# Interface mutations in a minibinder against a DUF3562 protein

The target is a DUF3562 domain-containing protein from Burkholderiaceae.

Target sequence: MTPTDASEVVQTIATETNTSSETVSKLYADTWAEFAENARIHDFVPLFVAKRVRATIKAGQKQPH

Starting binder sequence: SEEERIDREVKAKLRPILSTVIRGLDEAGDDEKKKQKVVNFLAESLLNIMKEKGVSLYKAVKLLVELIPDNEQFRMAKYVFRAAEIVKAKLQ

The predicted pose of the binder on its target:
């Protein structure tokens, strides 16, 4: 069982998406709040958060000017 | 690799389970009794996969989340959390 270390997840996503750790960290925290509202235990929240953060960054990178 | 093979086998078992859960939630609407039956089904399914494939609850849930369509993730999250709580309680 491995509750996800948020800083490691943030760094991984930042590298994968060529996005600053600062930007990813803020999005991770905001997204965490959205999922955690419905969780009594938080062991599995990072799994949903990481997936959504990746999807959000990817969508933003394809937005035209 | 051996880990990649196990992941594929677990996902293969999870795909029909996920389809059944999504359909069950669609059919339940706002009926909490029907929703609870779906949650219980998911919990039992996770427990069976853990025993059959020798994977942890965390691993089984991780692989399940990877299969959930992006547009279902917010809806599914609370039911996945509830099912995982049931499994965790049974393991303690």
């Amino acid at each position: 069982m491995t509750p996800t270390d948020a800083s490691e997840v943030v760094q991984t996503i930042a590298t994968e998406t060529n996005t600053s750790s600062e930007t990813v960290s803020k999005l991770y925290a905001d997204t965490w709040a959205e999922f955690a509202e419905n969780a009594r235990i938080h062991d599995f929240v990072p799994l949903f958060v990481a997936k959504r953060v990746r999807a959000t960054i990817k969508a933003g990178q394809k937005q035209p000017h | 690799s051996e880990e990649e093979r196990i992941d594929r086998e677990v996902k293969a078992k999870l795909r029909p389970i996920l389809s059944t859960v999504i359909r069950g939630l669609d059919e339940a609407g706002d009926d909490e009794k029907k929703k609870q039956k779906v949650v219980n089904f998911l919990a039992e399914s996770l427990l069976n996969i853990m025993k059959e494939k020798g994977v942890s609850l965390y691993k089984a849930v991780k692989l399940l989340v990877e299969l959930i369509p992006d547009n279902e993730q917010f809806r599914m999250a609370k039911y996945v959390f509830r099912a995982a709580e049931i499994v965790k309680a049974k393991l303690q």

None of these binders has been made or assayed, so all structures and binding effects are computed predictions.

## Binder helix 4 and the target loop

Trial 1 makes F74E+F81D in helix 4 of the starting binder. Binder Phe74 lies against target Glu34, Phe35 and Arg52, and binder Phe81 against target Ala39, Phe44, Val45 and Phe48. Predicted affinity is compromised. The new glutamate forms a salt bridge with target Arg52 but sits near the like charge of Glu34, while the aspartate hydrogen-bonds to the target backbone at Arg40 and Ile41. In this setting, the polar contacts may not repay the lost aromatic packing.

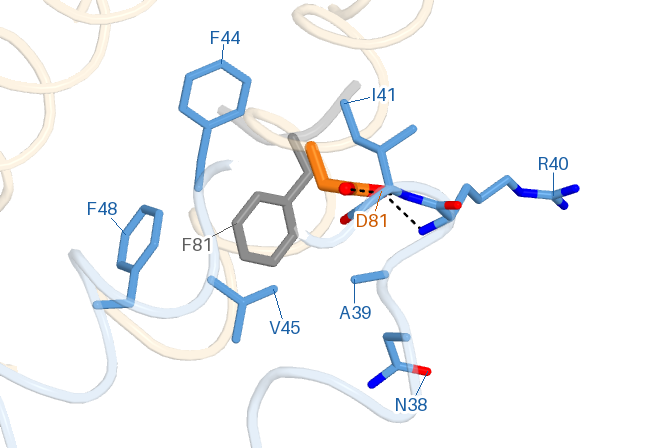
F81D near target Arg40, Ile41 and Phe44, with the old side chain in gray, the new one in orange and target residues in blue. Dashes in these pictures mark polar contacts in a single prediction; the text goes by what most predictions agree on, which may be fewer bonds.

Trial 2 applies Q73I+F74E+E85V to the starting binder. Its Gln73 touches target Lys51, its Phe74 touches target Glu34, Phe35 and Arg52, and its Glu85 meets target Ile41 and pairs with Arg40. Bearing these mutations, the binder is predicted to bind more strongly, and it becomes the best design so far. Binder Ile73 spans target Phe35, Lys51 and Arg52, the new glutamate pairs with Arg52, and the valine keeps only Ile41. Binder Asp70 also engages target Arg52, Ala55 and Lys58. Broader packing around position 73 plausibly helps, though no mutation is isolated.

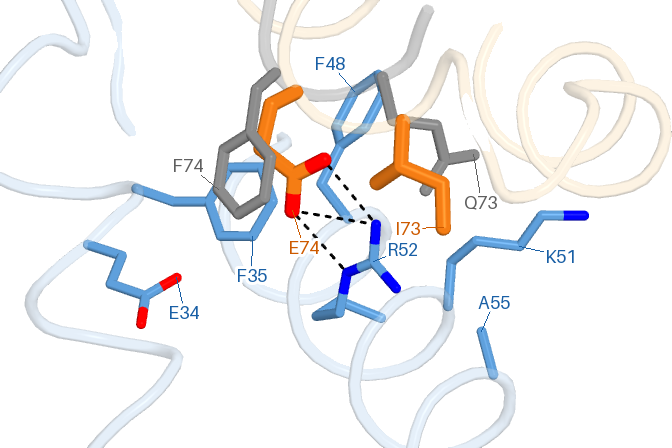
Q73I+F74E beside target Glu34, Phe35, Lys51 and Arg52.

Trial 3 introduces I73M+K88N. Binder Ile73 rests on target Phe35, Lys51 and Arg52, while binder Lys88 touches target Ile41 and pairs with Asp43. The modelled interaction is far weaker than that of the best design so far. No reliable binding mode emerges, so contacts cannot explain the loss.

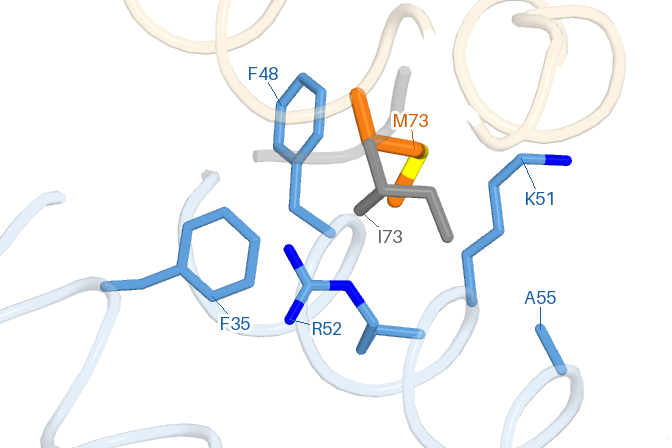
I73M near target Phe35, Lys51 and Arg52.

Trial 4 makes I73L+F81D, replacing the same isoleucine and the binder phenylalanine that contacts target Ala39, Ile41, Phe44, Val45 and Phe48. Predicted affinity improves, and both mutations are carried forward. Binder Leu73 adds target Phe48, and binder Asp81 hydrogen-bonds to the backbone of target Arg40 and Ile41, although salt bridges to target Asp43 and Lys58 are lost. A carboxylate suits exposed backbone amides in a loop. Since the same bonds form in trial 1, their value may depend on the surrounding residues.

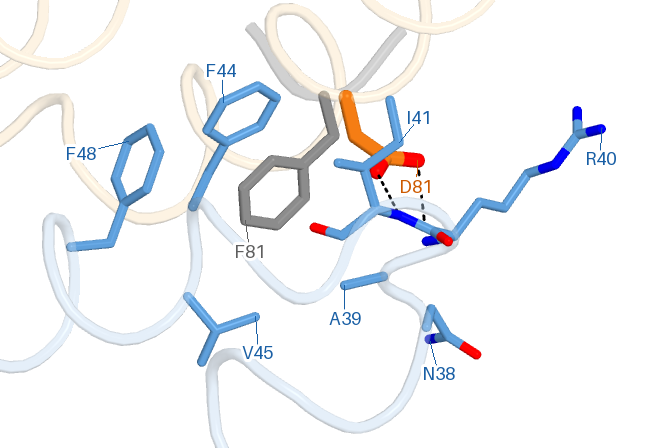
F81D beside target Ala39, Arg40, Ile41 and Phe44.

Trial 5 tests K62Y+D81W+V85D. Binder Lys62 touches target Leu47, binder Asp81 holds the loop backbone, and binder Val85 lies on target Arg40 and Ile41. With these mutations, the binder is expected to bind much less strongly. The tyrosine keeps Leu47, the tryptophan reaches target Phe35, Phe44 and Phe48, and the new aspartate pairs with Arg40. The loop hydrogen bonds disappear, and added bulk apparently fails to replace them.

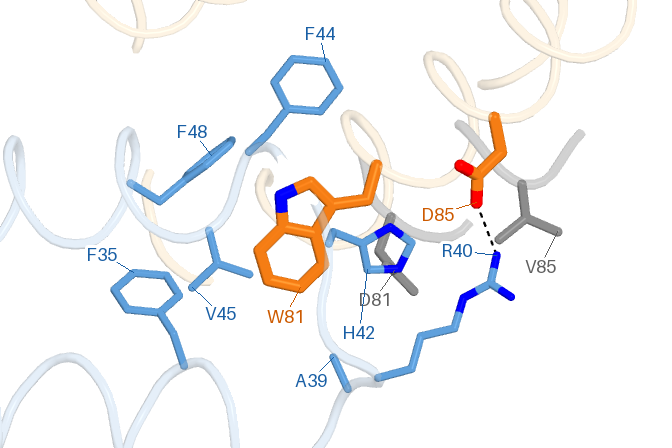
D81W+V85D among target Phe35, Arg40, Phe44 and Phe48.

Trial 6 makes V80L+D81N, where binder Val80 touches target Phe48 and binder Asp81 bonds to the loop. The computed interaction is weaker than that of the best design so far. Both replacements keep these contacts, but binder Arg82 now lies near target Arg40. Removing a negative charge beside two arginines may be unfavorable, though the larger leucine could also contribute.

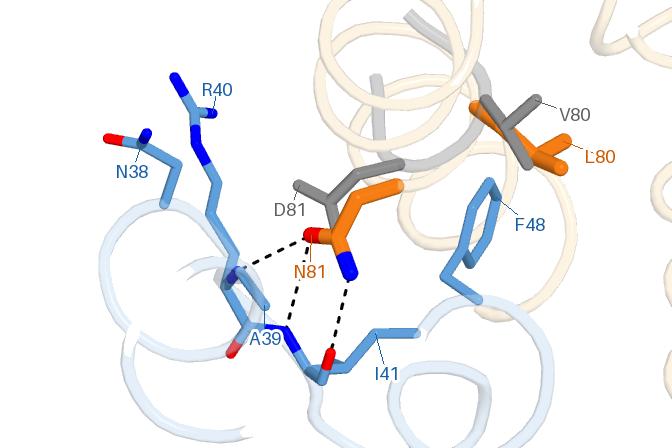
V80L+D81N near target Arg40, Ile41 and Phe48.

Trial 7 introduces L73I+K88M. Binder Leu73 contacts target Phe35, Phe48, Lys51 and Arg52, and binder Lys88 now touches only target Ile41. Predicted affinity improves, making this the best design so far. The isoleucine gives up Phe48 and the methionine stays on Ile41, so the contacts offer no clear explanation. An uncharged side chain may suit Ile41 better than a lysine that has lost its salt bridge.

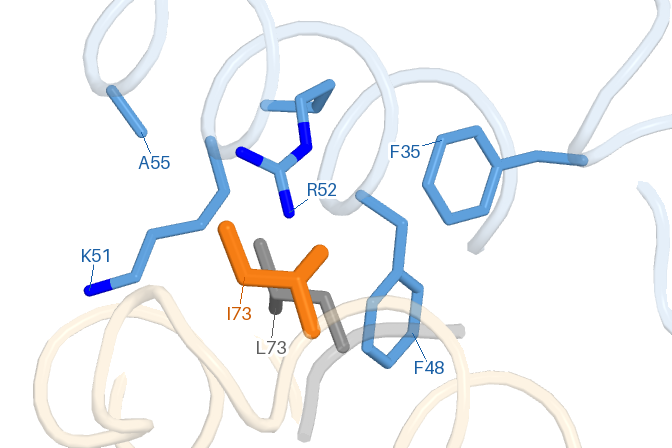
L73I among target Phe35, Phe48, Lys51 and Arg52.

Trial 8 tests I73S+D81G, changing the binder residues that pack against target Phe35, Lys51 and Arg52 and that bond to the loop, respectively. The resulting binder is predicted to bind far less strongly. It cannot be placed on the target with confidence, perhaps because such small residues remove two anchors at once.

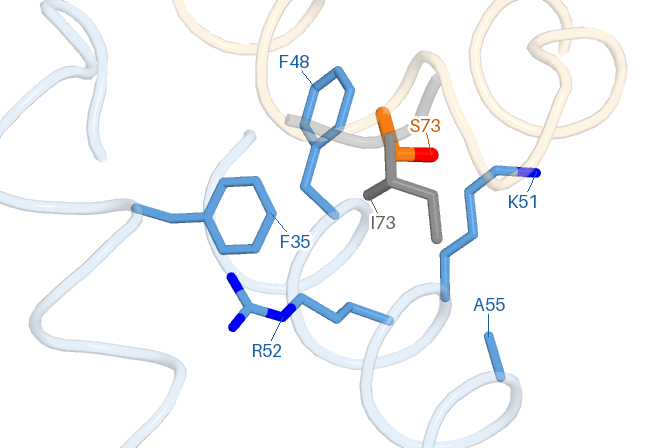
I73S near target Phe35, Lys51 and Arg52.

## Binder helices 3 and 4 at the aromatic patch

Trial 9 makes Y58K+V65Y+V80F. In helix 3, binder Tyr58 covers target Phe44 and Leu47, and binder Val65 meets target Leu47, Phe48 and Lys51. Binder Val80 also touches Phe48. The modelled interaction is much weaker than that of the best design so far. The lysine only grazes Phe44, the new tyrosine loses Phe48 while the phenylalanine retains it, and backbone hydrogen bonds from binder positions 65 and 66 to Lys51 vanish. The larger rings may displace helix 3.

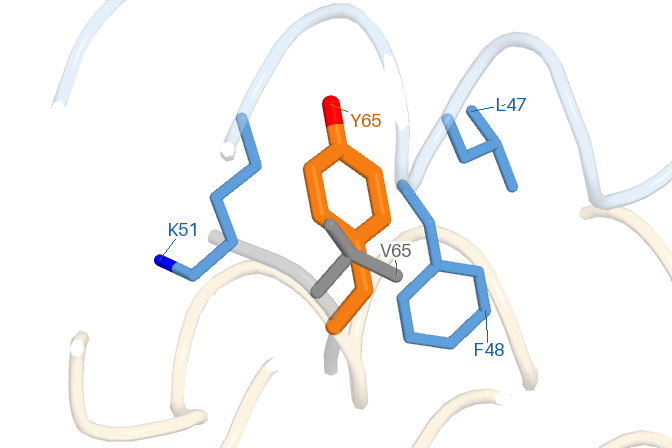
V65Y beside target Leu47, Phe48 and Lys51.

Trial 10 introduces Y58M+I73W+A84V. Binder Tyr58 and Ala84 both touch target Phe44, and binder Ile73 sits on target Phe35, Lys51 and Arg52. Predicted affinity is severely compromised. The methionine and valine still reach Phe44, but the tryptophan leaves Phe35 for target Phe48. Binder Glu66 and Asp70 lose their backbone hydrogen bonds to the target, suggesting that the indole disturbs the neighboring segment.

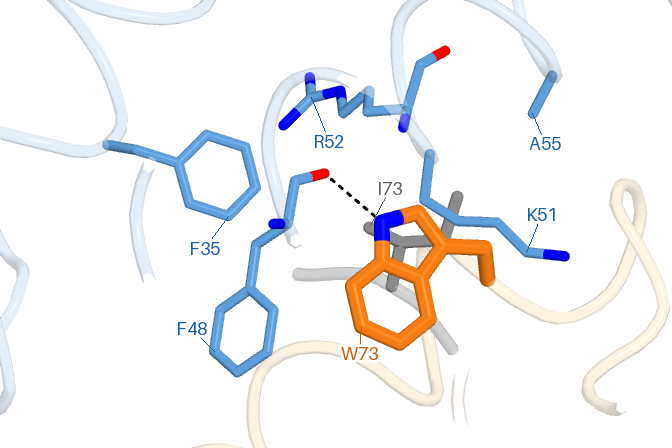
I73W among target Phe35, Phe48, Lys51 and Arg52.

Trial 11 tests Y58F+A84Y, at the same two binder positions against target Phe44. Bearing this pair, the binder is expected to bind much less strongly. Binder Phe58 retains target Phe44 and Leu47, whereas binder Tyr84 extends to target Ile41 and binder Val85 loses its hold on the loop. Crowding at position 84 is a plausible cause, although the missing hydroxyl at 58 may also matter.

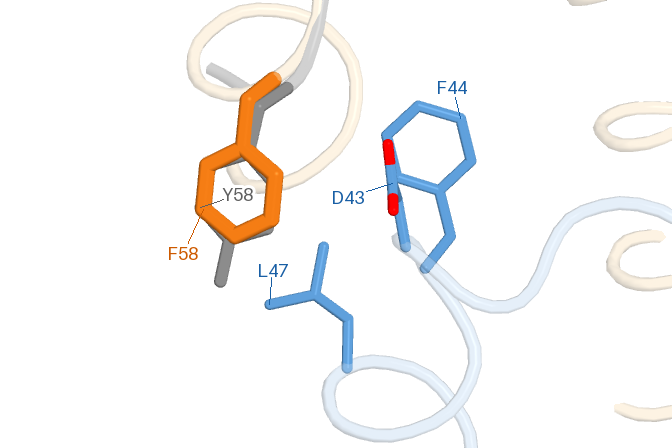
Y58F beside target Asp43, Phe44 and Leu47.

## Around the target's charged residues

Trial 12 makes L67E+E74W+D81W. Binder Leu67 brushes target Lys51, binder Glu74 touches target Phe35 and pairs with Arg52, and binder Asp81 bonds to the loop. The computed interaction is far weaker than that of the best design so far. There is no dependable structure to inspect, but neither tryptophan can supply the carboxylate it replaces.

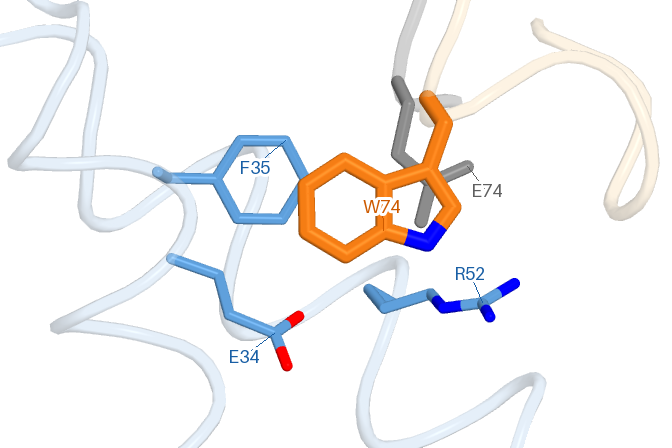
E74W near target Glu34, Phe35 and Arg52.

Trial 13 introduces S19K+D81N. Binder Ser19, in helix 1, has no consistent target contact, while binder Asp81 packs against target Ala39 and Arg40 and bonds to the loop backbone. Predicted affinity is compromised. The lysine likewise finds no lasting partner, and the asparagine keeps the hydrogen bonds but loses the packing. Together with trial 6, this suggests that the charge at position 81 matters beyond hydrogen bonding alone.

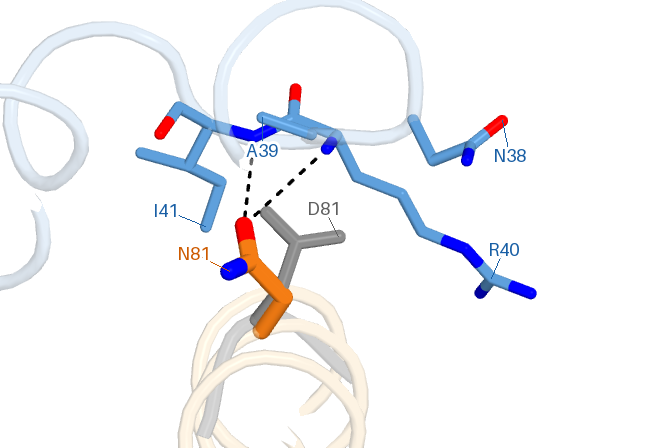
D81N beside target Ala39, Arg40 and Ile41.

Trial 14 tests E66Y+L67D. Binder Glu66 makes a backbone hydrogen bond to target Lys51, which binder Leu67 scarcely reaches. The mutated binder is predicted to bind with about the same strength, and the mutations are not kept. Both contacts persist, probably because neither depends much on the side chain.

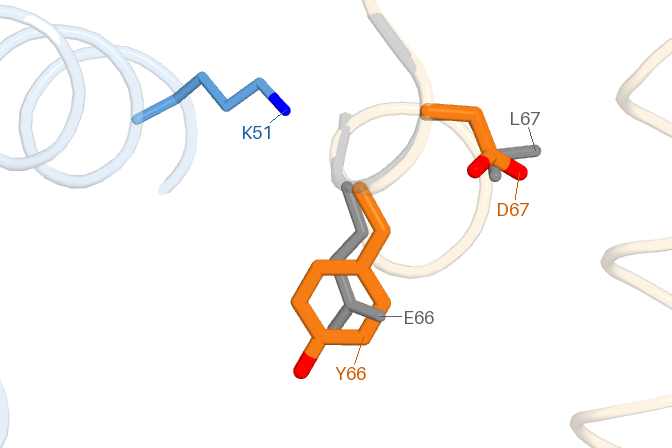
E66Y+L67D near target Lys51.

Trial 15 makes E74R+A84G. Binder Glu74 pairs with target Arg52 close to target Glu34, and binder Ala84 touches target Phe44. The modelled interaction roughly matches that of the best design so far, which is retained. The arginine pairs with Glu34 and sits near Arg52, so one attraction and one repulsion seem to trade places. The glycine makes little contact, but binder Val80 now reaches Phe44 and may compensate.

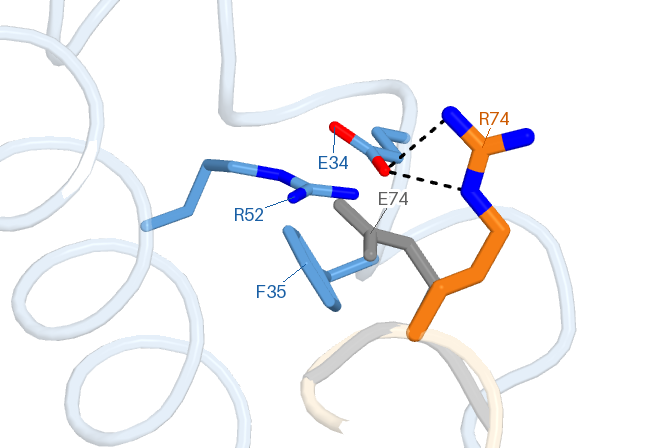
E74R beside target Glu34, Phe35 and Arg52.

Trial 16 introduces E74W+D81F, replacing the binder carboxylates that engage target Arg52 and the loop backbone. Predicted affinity falls sharply. No trustworthy arrangement of the complex is found. Because earlier designs accommodate Phe81, the tryptophan or the combined loss of both acids may be responsible.

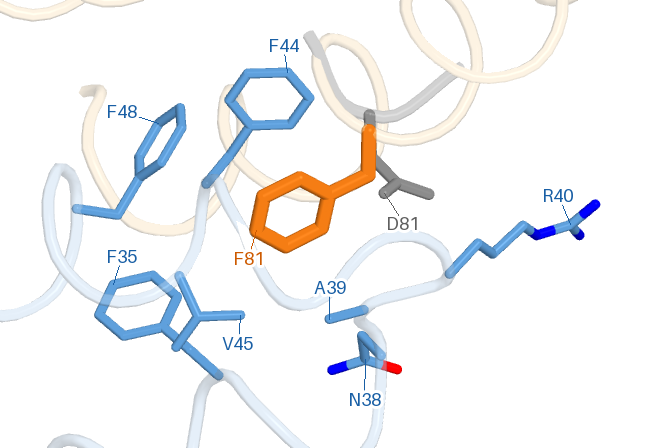
D81F near target Ala39, Arg40, Phe44 and Phe48.

Trial 17 tests K62L+A77E+V85I. Binder Lys62 touches target Leu47, binder Ala77 lies against target Phe35 and Phe48, and binder Val85 meets target Arg40 and Ile41. With these mutations, the binder is expected to bind less strongly. All three positions keep their partners, but binder Asp81 loses contact with target Ala39. Placing a charged glutamate against two aromatic rings probably carries a desolvation cost.

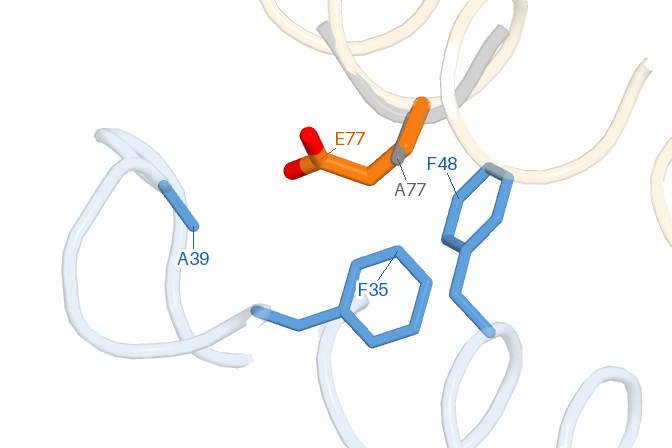
A77E among target Phe35, Ala39 and Phe48.

Trial 18 makes L57Q+I73L+E74Q. Binder Leu57 rests on target Phe44, while binder Ile73 and Glu74 both contact target Phe35 and Arg52. The computed interaction is weaker than that of the best design so far. Binder Gln57 stays on Phe44, binder Leu73 adds target Phe48, and binder Asp81 gains a salt bridge to target Arg40. However, Arg52 loses its bonds to binder positions 70 and 74. That loss, or a polar amide against Phe44, could account for the decline.

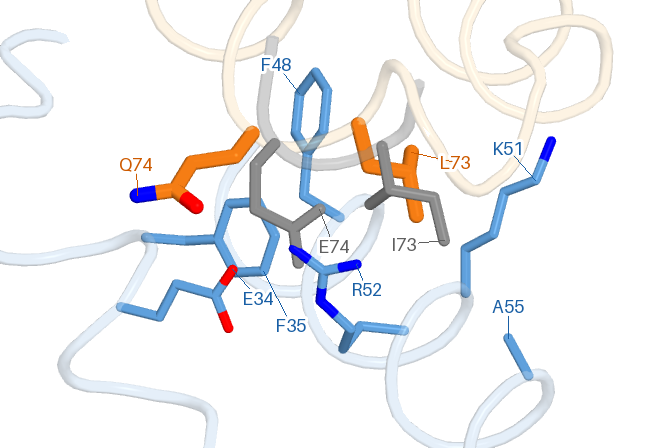
I73L+E74Q beside target Glu34, Phe35, Phe48 and Arg52.

## The complete interface

The overall best design comes from trial 7 and carries Q73I+F74E+F81D+E85V+K88M. It is predicted to bind far more strongly than the starting binder, with a confidently modelled interface.

Final binder sequence: SEEERIDREVKAKLRPILSTVIRGLDEAGDDEKKKQKVVNFLAESLLNIMKEKGVSLYKAVKLLVELIPDNEIERMAKYVDRAAVIVMAKLQ

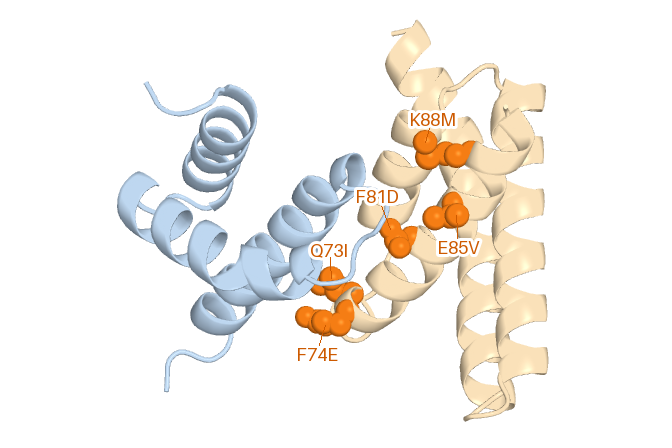
The final complex, with the target in pale blue, the binder in pale orange and side chains that differ from the start as orange spheres.

Every trial combines mutations, so preferences at single positions remain inferences. The predictions favor a close-fitting hydrophobic surface over target Phe35, Phe44, Leu47 and Phe48. The binder supplies it with Leu57, Tyr58, Val61, Ile68 and Ile73, together with compact side chains at 65, 77, 80 and 84.

Around this core, the predictions favor binder Asp81 against the backbone of target Arg40 and Ile41, accompanied by nonpolar binder Val85 and Met88. They also favor preserving the backbone hydrogen bonds that link binder positions 65, 66, 68 and 70 to target Lys51 and Arg52. Binder position 74 accepts either glutamate or arginine, each finding a salt-bridge partner, and the side chains at 66 and 67 appear tolerant of change.

The disfavored designs include those with large rings at binder positions 65, 73, 80 or 84, tryptophan at 74, a charge at 77, or a replacement for Asp81 once it is established.